A binder approaching a surface made mostly of β-strands faces a mixed chemical problem. Greasy side chains lie beside charged and polar ones, and it must cover the former without stripping water from the latter and leaving them unpartnered. The site considered here, on a PilZ domain-containing protein from Spartinivicinus, is of this kind, and the binder is a nanobody. Nothing below comes from a measurement: every structure and every outcome is computed.

Target sequence: MSDDIESLVEEPPQQEQRRFVRRDVKWKAAIKDKEKNAVIHALTINVSEQGVLIATNEGFKKLQLIPLMIQARIQDKKLVVYTMAEVRHVVVKTDSFQLGLLFKQIQKKDQQFFAKFAEGLI

Starting nanobody: EVQLVESGGGLVQPGGSLRLSCTTSTSLSNFWLMGWYRQAPGKQRELVASIDALGSTEYADSMKGRFTISRDNARNTVFLEMNNLTTEDTAVYYCNAKDVDPDLTEYDYWGQGTQVTVSS

Residues are numbered sequentially along each chain, not by an antibody scheme. Each design mutates the best nanobody so far, called the parent, and is compared with it. The starting nanobody cannot be placed on the target with confidence, so its contacts are unknown.

The first design, L54Y/L104F, puts aromatic rings in place of two leucines, one in the CDR2 loop and one in CDR3. After these mutations, the binder is predicted to hold the target more loosely than the parent does. Its placement remains uncertain, and neither mutation can be singled out as the cause.

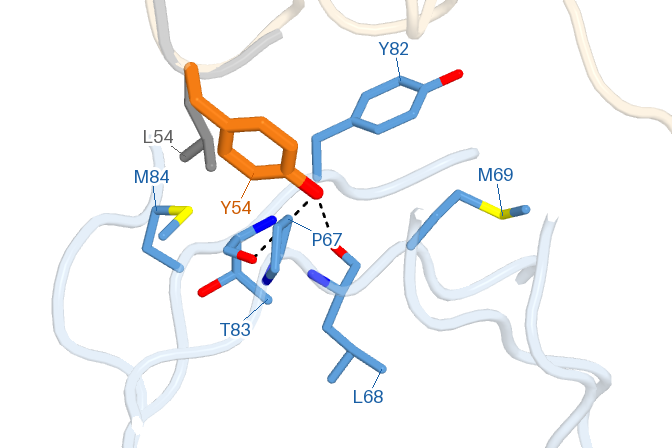
L54Y near target Pro67 to Met69 and Tyr82 to Met84, with the parent overlaid on the new pose (old side chain gray, new one orange, target residues blue). Throughout, dashed lines are the polar contacts of just the one model drawn; the text counts only contacts that most of the models share.

L54N changes only Leu54, to a polar amide of similar size. Taken alone, it is expected to bind less tightly than the parent. Position 54 may prefer a hydrophobic side chain, though there is no reliable pose to show why.

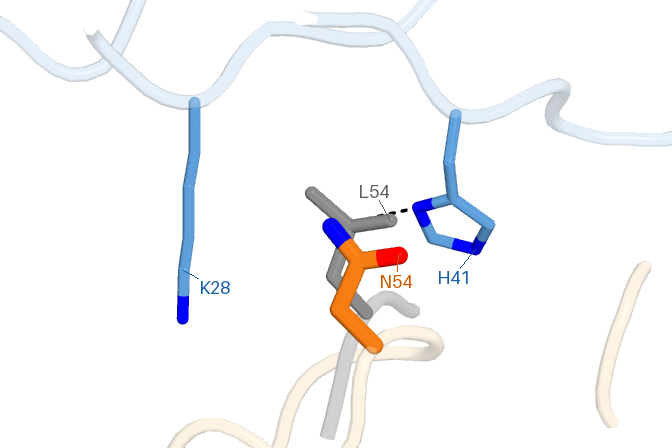
L54N near target Lys28 and His41, with the parent overlaid on the new pose.

L104Q makes a similar exchange at Leu104. By the model's reckoning, this variant is a weaker binder than the parent. Losing nonpolar surface is a plausible cause, but again the contacts are unresolved.

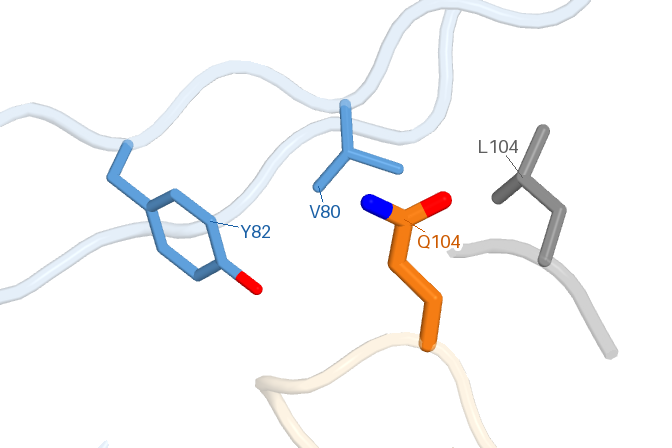
L104Q near target Val80 and Tyr82, with the parent overlaid on the new pose.

N30Q lengthens Asn30 in CDR1 by one carbon and keeps its amide. The variant should, on prediction, bind less tightly than the parent. It has no dependable pose from which to read a reason.

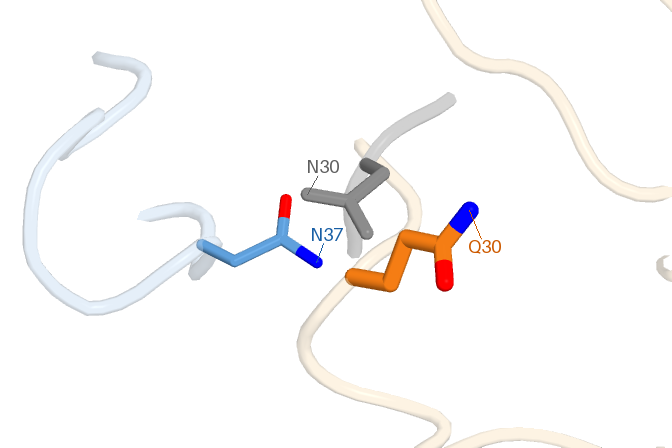
N30Q beside target Asn37.

N30K gives the same position a long, positively charged side chain. Swapped into the parent, it boosts predicted binding and is carried forward. The nanobody now takes a confident pose, in which Lys30 makes a backbone hydrogen bond to target Lys32. A backbone bond does not explain why lysine outdoes asparagine and glutamine, but the pose lets us read the rest of the interface.

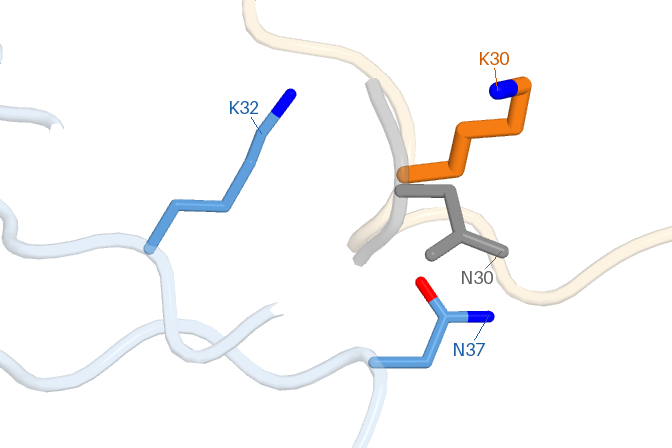
N30K beside target Lys32 and Asn37.

W32R replaces CDR1's Trp32, which lies against target Ala30, Lys32, Pro67, Leu68, Met69 and Tyr82. I'd call it a heavy loser for predicted binding. The pose becomes uncertain again, probably because arginine cannot cover this largely nonpolar patch as the broad indole ring does, and brings a positive charge near target Lys32.

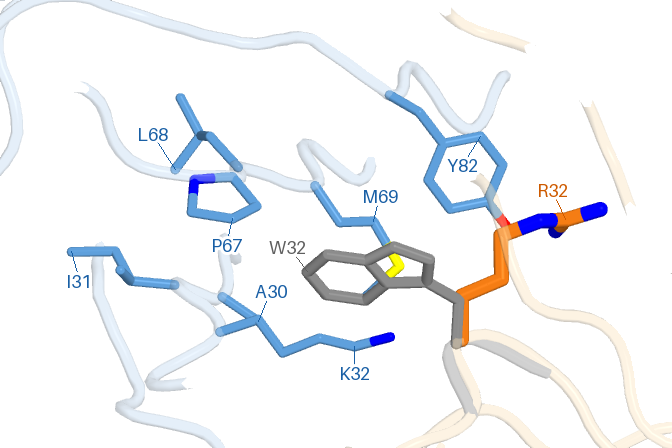
W32R overlaid on the parent's pose, among target Ala30, Lys32, Pro67, Met69 and Tyr82.

T26S/L104F trims Thr26, which only grazes target Asn37, and enlarges Leu104, which rests against target Thr83, Gln105 and Ile106. After both mutations, the modelled binder holds on far more loosely than the parent does, and it can no longer be placed reliably. Leu104 has more contact to lose, making phenylalanine the likelier culprit, but the pair does not prove it.

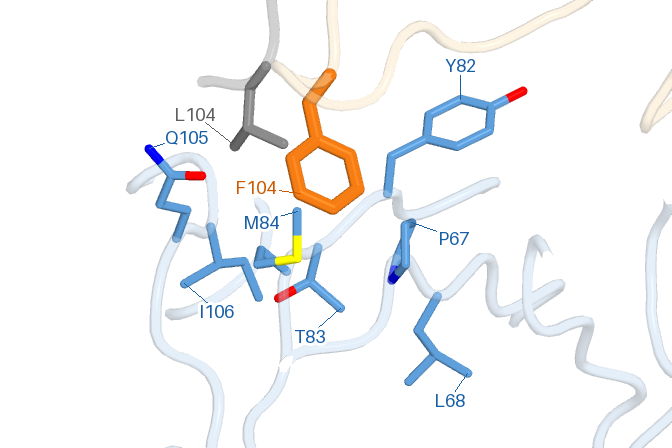
L104F near target Tyr82, Thr83, Met84, Gln105 and Ile106.

W32F keeps an aromatic ring where Trp32 meets the patch around target Met69 and Tyr82. On its own, this mutation is predicted to leave binding much weaker than the parent's, with no settled pose. Aromatic character is apparently not enough, and the patch may need the full breadth of tryptophan's fused rings.

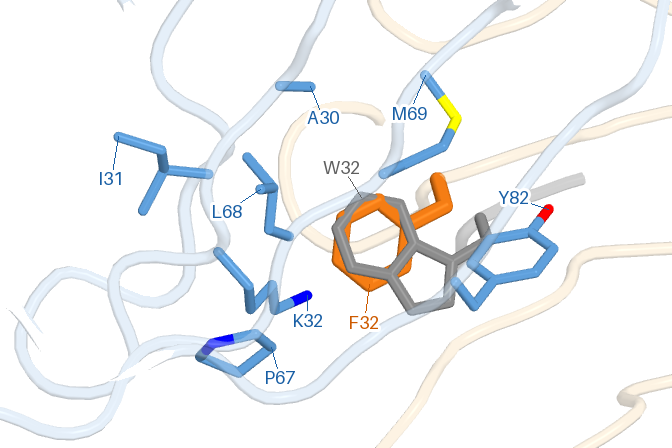
W32F among target Ala30, Lys32, Pro67, Leu68, Met69 and Tyr82.

A53I enlarges Ala53 in CDR2, which touches only target Val39. By the model's reckoning, the variant is a far stronger binder, and it becomes the parent. Ile53 keeps that contact and also reaches target Lys32 and Met69, suggesting that it fills nonpolar space a methyl group leaves empty. Elsewhere, binder Ser27 meets target Asn37 and binder Leu104 meets target Gln107, while binder Leu54 lets go of target Lys28 and Gln71.

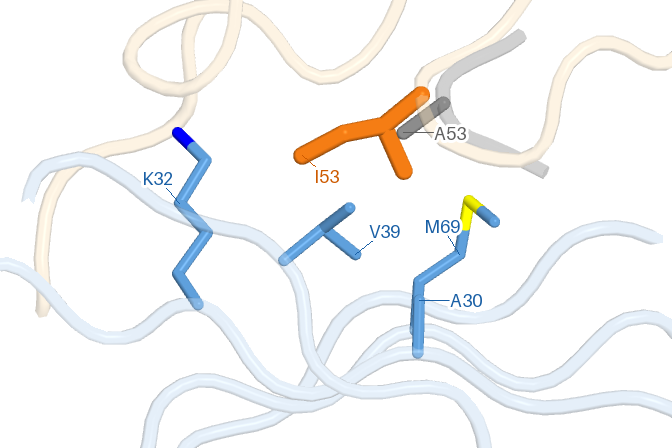
A53I among target Ala30, Lys32, Val39 and Met69.

L104I moves the branch point of Leu104, now in contact with target Thr83, Gln105, Ile106 and Gln107. This variant is expected to bind far less tightly than the parent. Ile104 keeps those partners and adds target Met84, but binder Pro102 loses Met84, binder Trp32 loses target Ala30, and binder Ser27 trades its packing against target Asn37 for a hydrogen bond. Branching next to the backbone may shift the loop and disturb the wider fit.

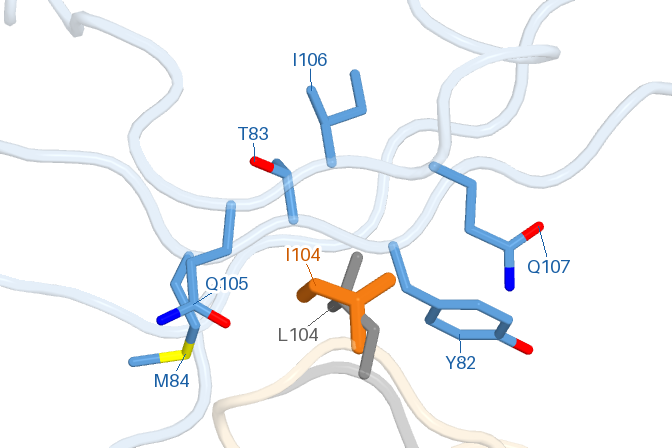
L104I near target Thr83, Met84, Gln105, Ile106 and Gln107.

P102I replaces CDR3's Pro102, which leans on target Met84, with a larger hydrophobic residue. Swapped into the parent, it severely impairs computed binding. Ile102 still touches Met84 and gains no partner, while the salt bridge to target Lys78 passes from binder Glu58 to Asp52. These changes do not readily explain so large a loss.

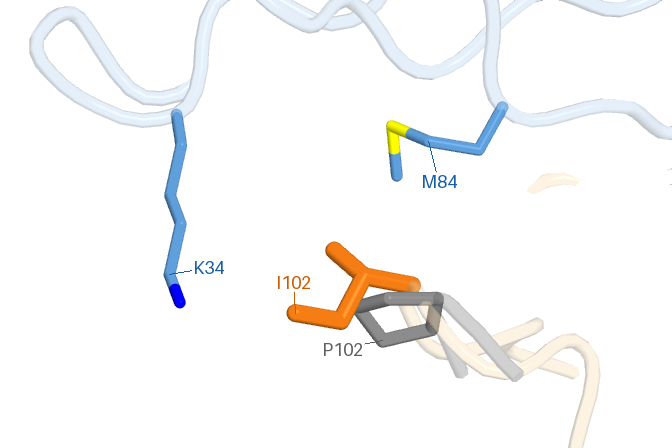
P102I beside target Lys34 and Met84.

W32M offers a flexible, nonpolar chain to the patch that Trp32 covers, including target Pro67, Leu68, Met69 and Tyr82. On the prediction, I'd call it a loser by a wide margin. Confidence in the pose disappears, as it does with arginine and phenylalanine. Together these results suggest that tryptophan's size and flat shape matter beyond simple greasiness.

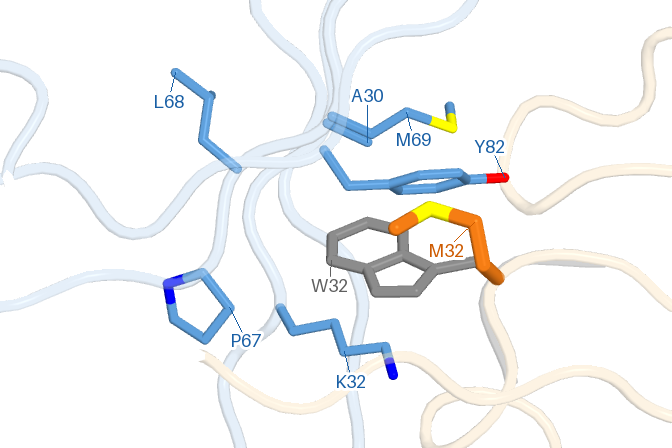
W32M overlaid on the parent's pose, among target Lys32, Pro67, Leu68, Met69 and Tyr82.

P102D puts a negative charge where Pro102 touches target Met84. After this mutation, the binder is predicted to hold on more tightly than the parent does, and the change is kept. Asp102 preserves the Met84 contact and forms a salt bridge with target Lys34, although binder Leu104 slips away from target Gln107. Since isoleucine fares badly here, the gain probably comes from the charge pair rather than from removing proline.

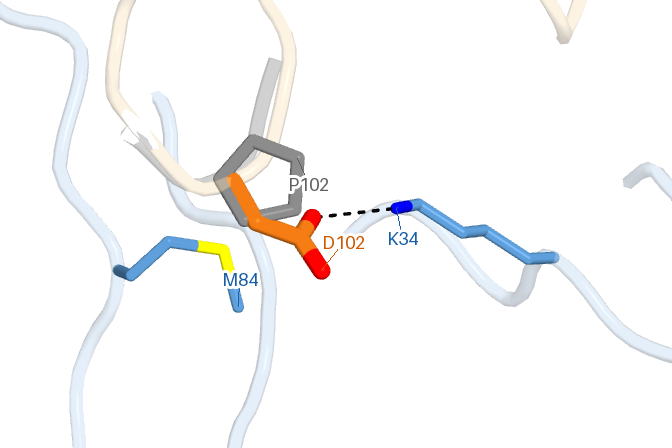
P102D beside target Lys34 and Met84.

D99E/L104E lengthens CDR3's Asp99, which forms a salt bridge with target Lys32, and puts an acid in place of Leu104, which sits against target Thr83, Gln105 and Ile106. Taken together, the mutations are expected to weaken binding greatly, and no reliable pose remains. Burying a charge at 104 could be costly, and a longer acid at 99 could misalign the bridge, but the two effects cannot be separated.

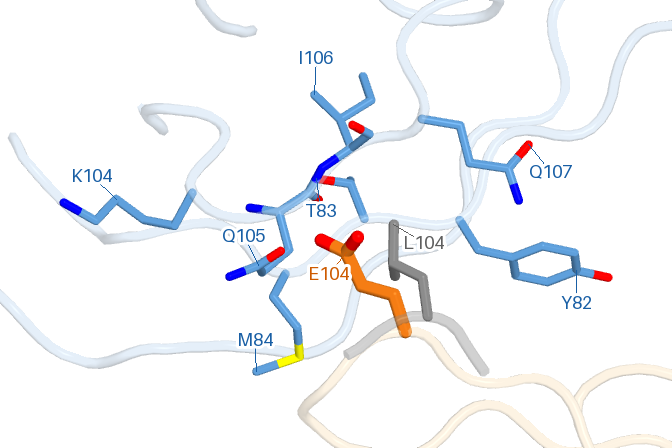
L104E overlaid on the parent's pose, near target Thr83, Lys104, Gln105 and Ile106.

S29N/L54I changes Ser29 in CDR1, which touches target Ala38, and Leu54, which touches target Ala30, His41 and Met69. By the model's reckoning, this is a stronger binder, and it becomes the parent. Asn29 lies against target Asn37 and Ala38 and hydrogen-bonds to the backbone of Asn37. Ile54 exchanges target Ala30 for Lys28 while keeping its other partners, and binder Ser56 gains a hydrogen bond to target Gln71. Added hydrogen bonds alongside retained nonpolar packing may explain the gain, though neither mutation can claim it alone.

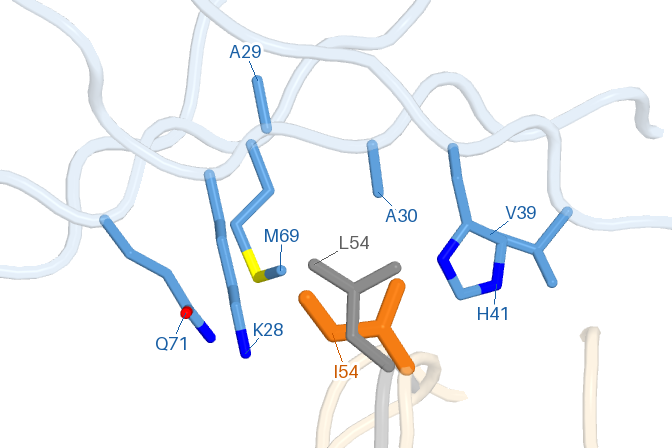
L54I among target Lys28, Ala30, His41, Met69 and Gln71.

I53L/D99N reshapes Ile53, which now contacts target Lys32 and Val39, and neutralizes Asp99, the salt-bridge partner of that same lysine. The variant should bind less tightly than the parent, according to the model. Leu53 touches only Val39, and Asn99 holds Lys32 by a hydrogen bond alone. Both mutations seem to loosen the grip on this target lysine, and either could be responsible.

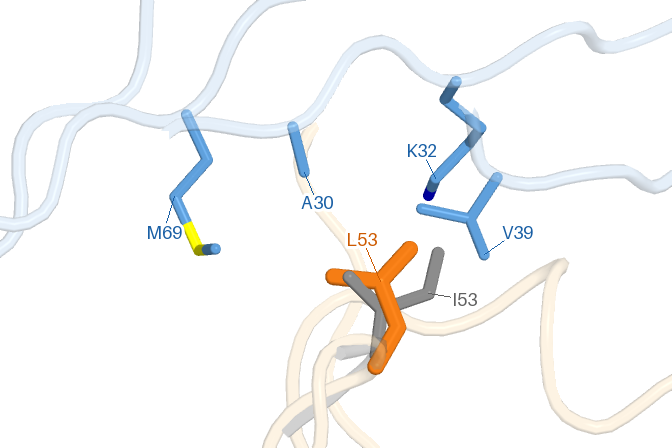
I53L among target Ala30, Lys32, Val39 and Met69.

The best design overall carries S29N/N30K/A53I/L54I/P102D. It is predicted to bind far better than the starting nanobody, with a confidently modelled interface.

Final nanobody: EVQLVESGGGLVQPGGSLRLSCTTSTSLNKFWLMGWYRQAPGKQRELVASIDIIGSTEYADSMKGRFTISRDNARNTVFLEMNNLTTEDTAVYYCNAKDVDDDLTEYDYWGQGTQVTVSS

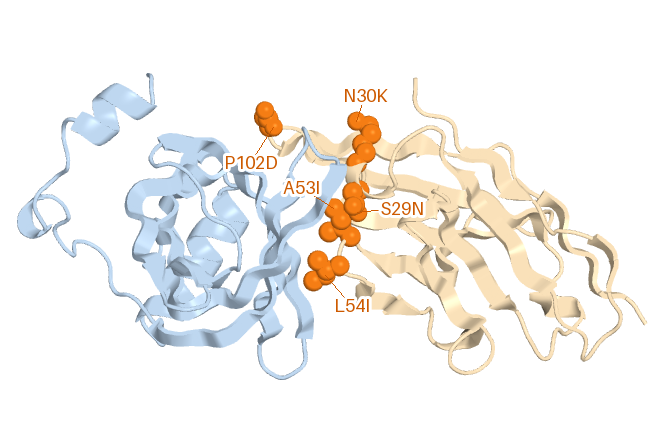
The final complex, with the target pale blue, the binder pale orange and the side chains that differ from the start as orange spheres.

For this target, the predictions favor a closely fitted nonpolar center. Binder position 32 calls for tryptophan, spread over target Pro67, Leu68, Met69 and Tyr82. Position 53 does best with isoleucine against target Lys32 and Val39, and 54 suits a branched aliphatic residue near target His41 and Met69. In CDR3, Val100 rests on target Tyr82, and position 104 favors leucine against target Thr83, Gln105 and Ile106.

Around that center, the favored design pairs acids with the target's lysines: binder Asp99 with Lys32, Asp102 with Lys34, and Glu58, which no design mutates, with Lys78. Binder Asn29 hydrogen-bonds to the backbone of target Asn37, and binder Asp52 and Ser56 to target Gln71. Lysine is preferred at binder position 30, for reasons the contacts leave open.

The predictions argue against a smaller or charged residue at binder position 32, asparagine at 54, isoleucine at 102, and glutamine or isoleucine at 104. Changes to Asp99 also look risky, though they appear only in pairs. Even an exchange as mild as leucine to isoleucine can be costly in the model, so side-chain shape deserves as much attention here as chemical class.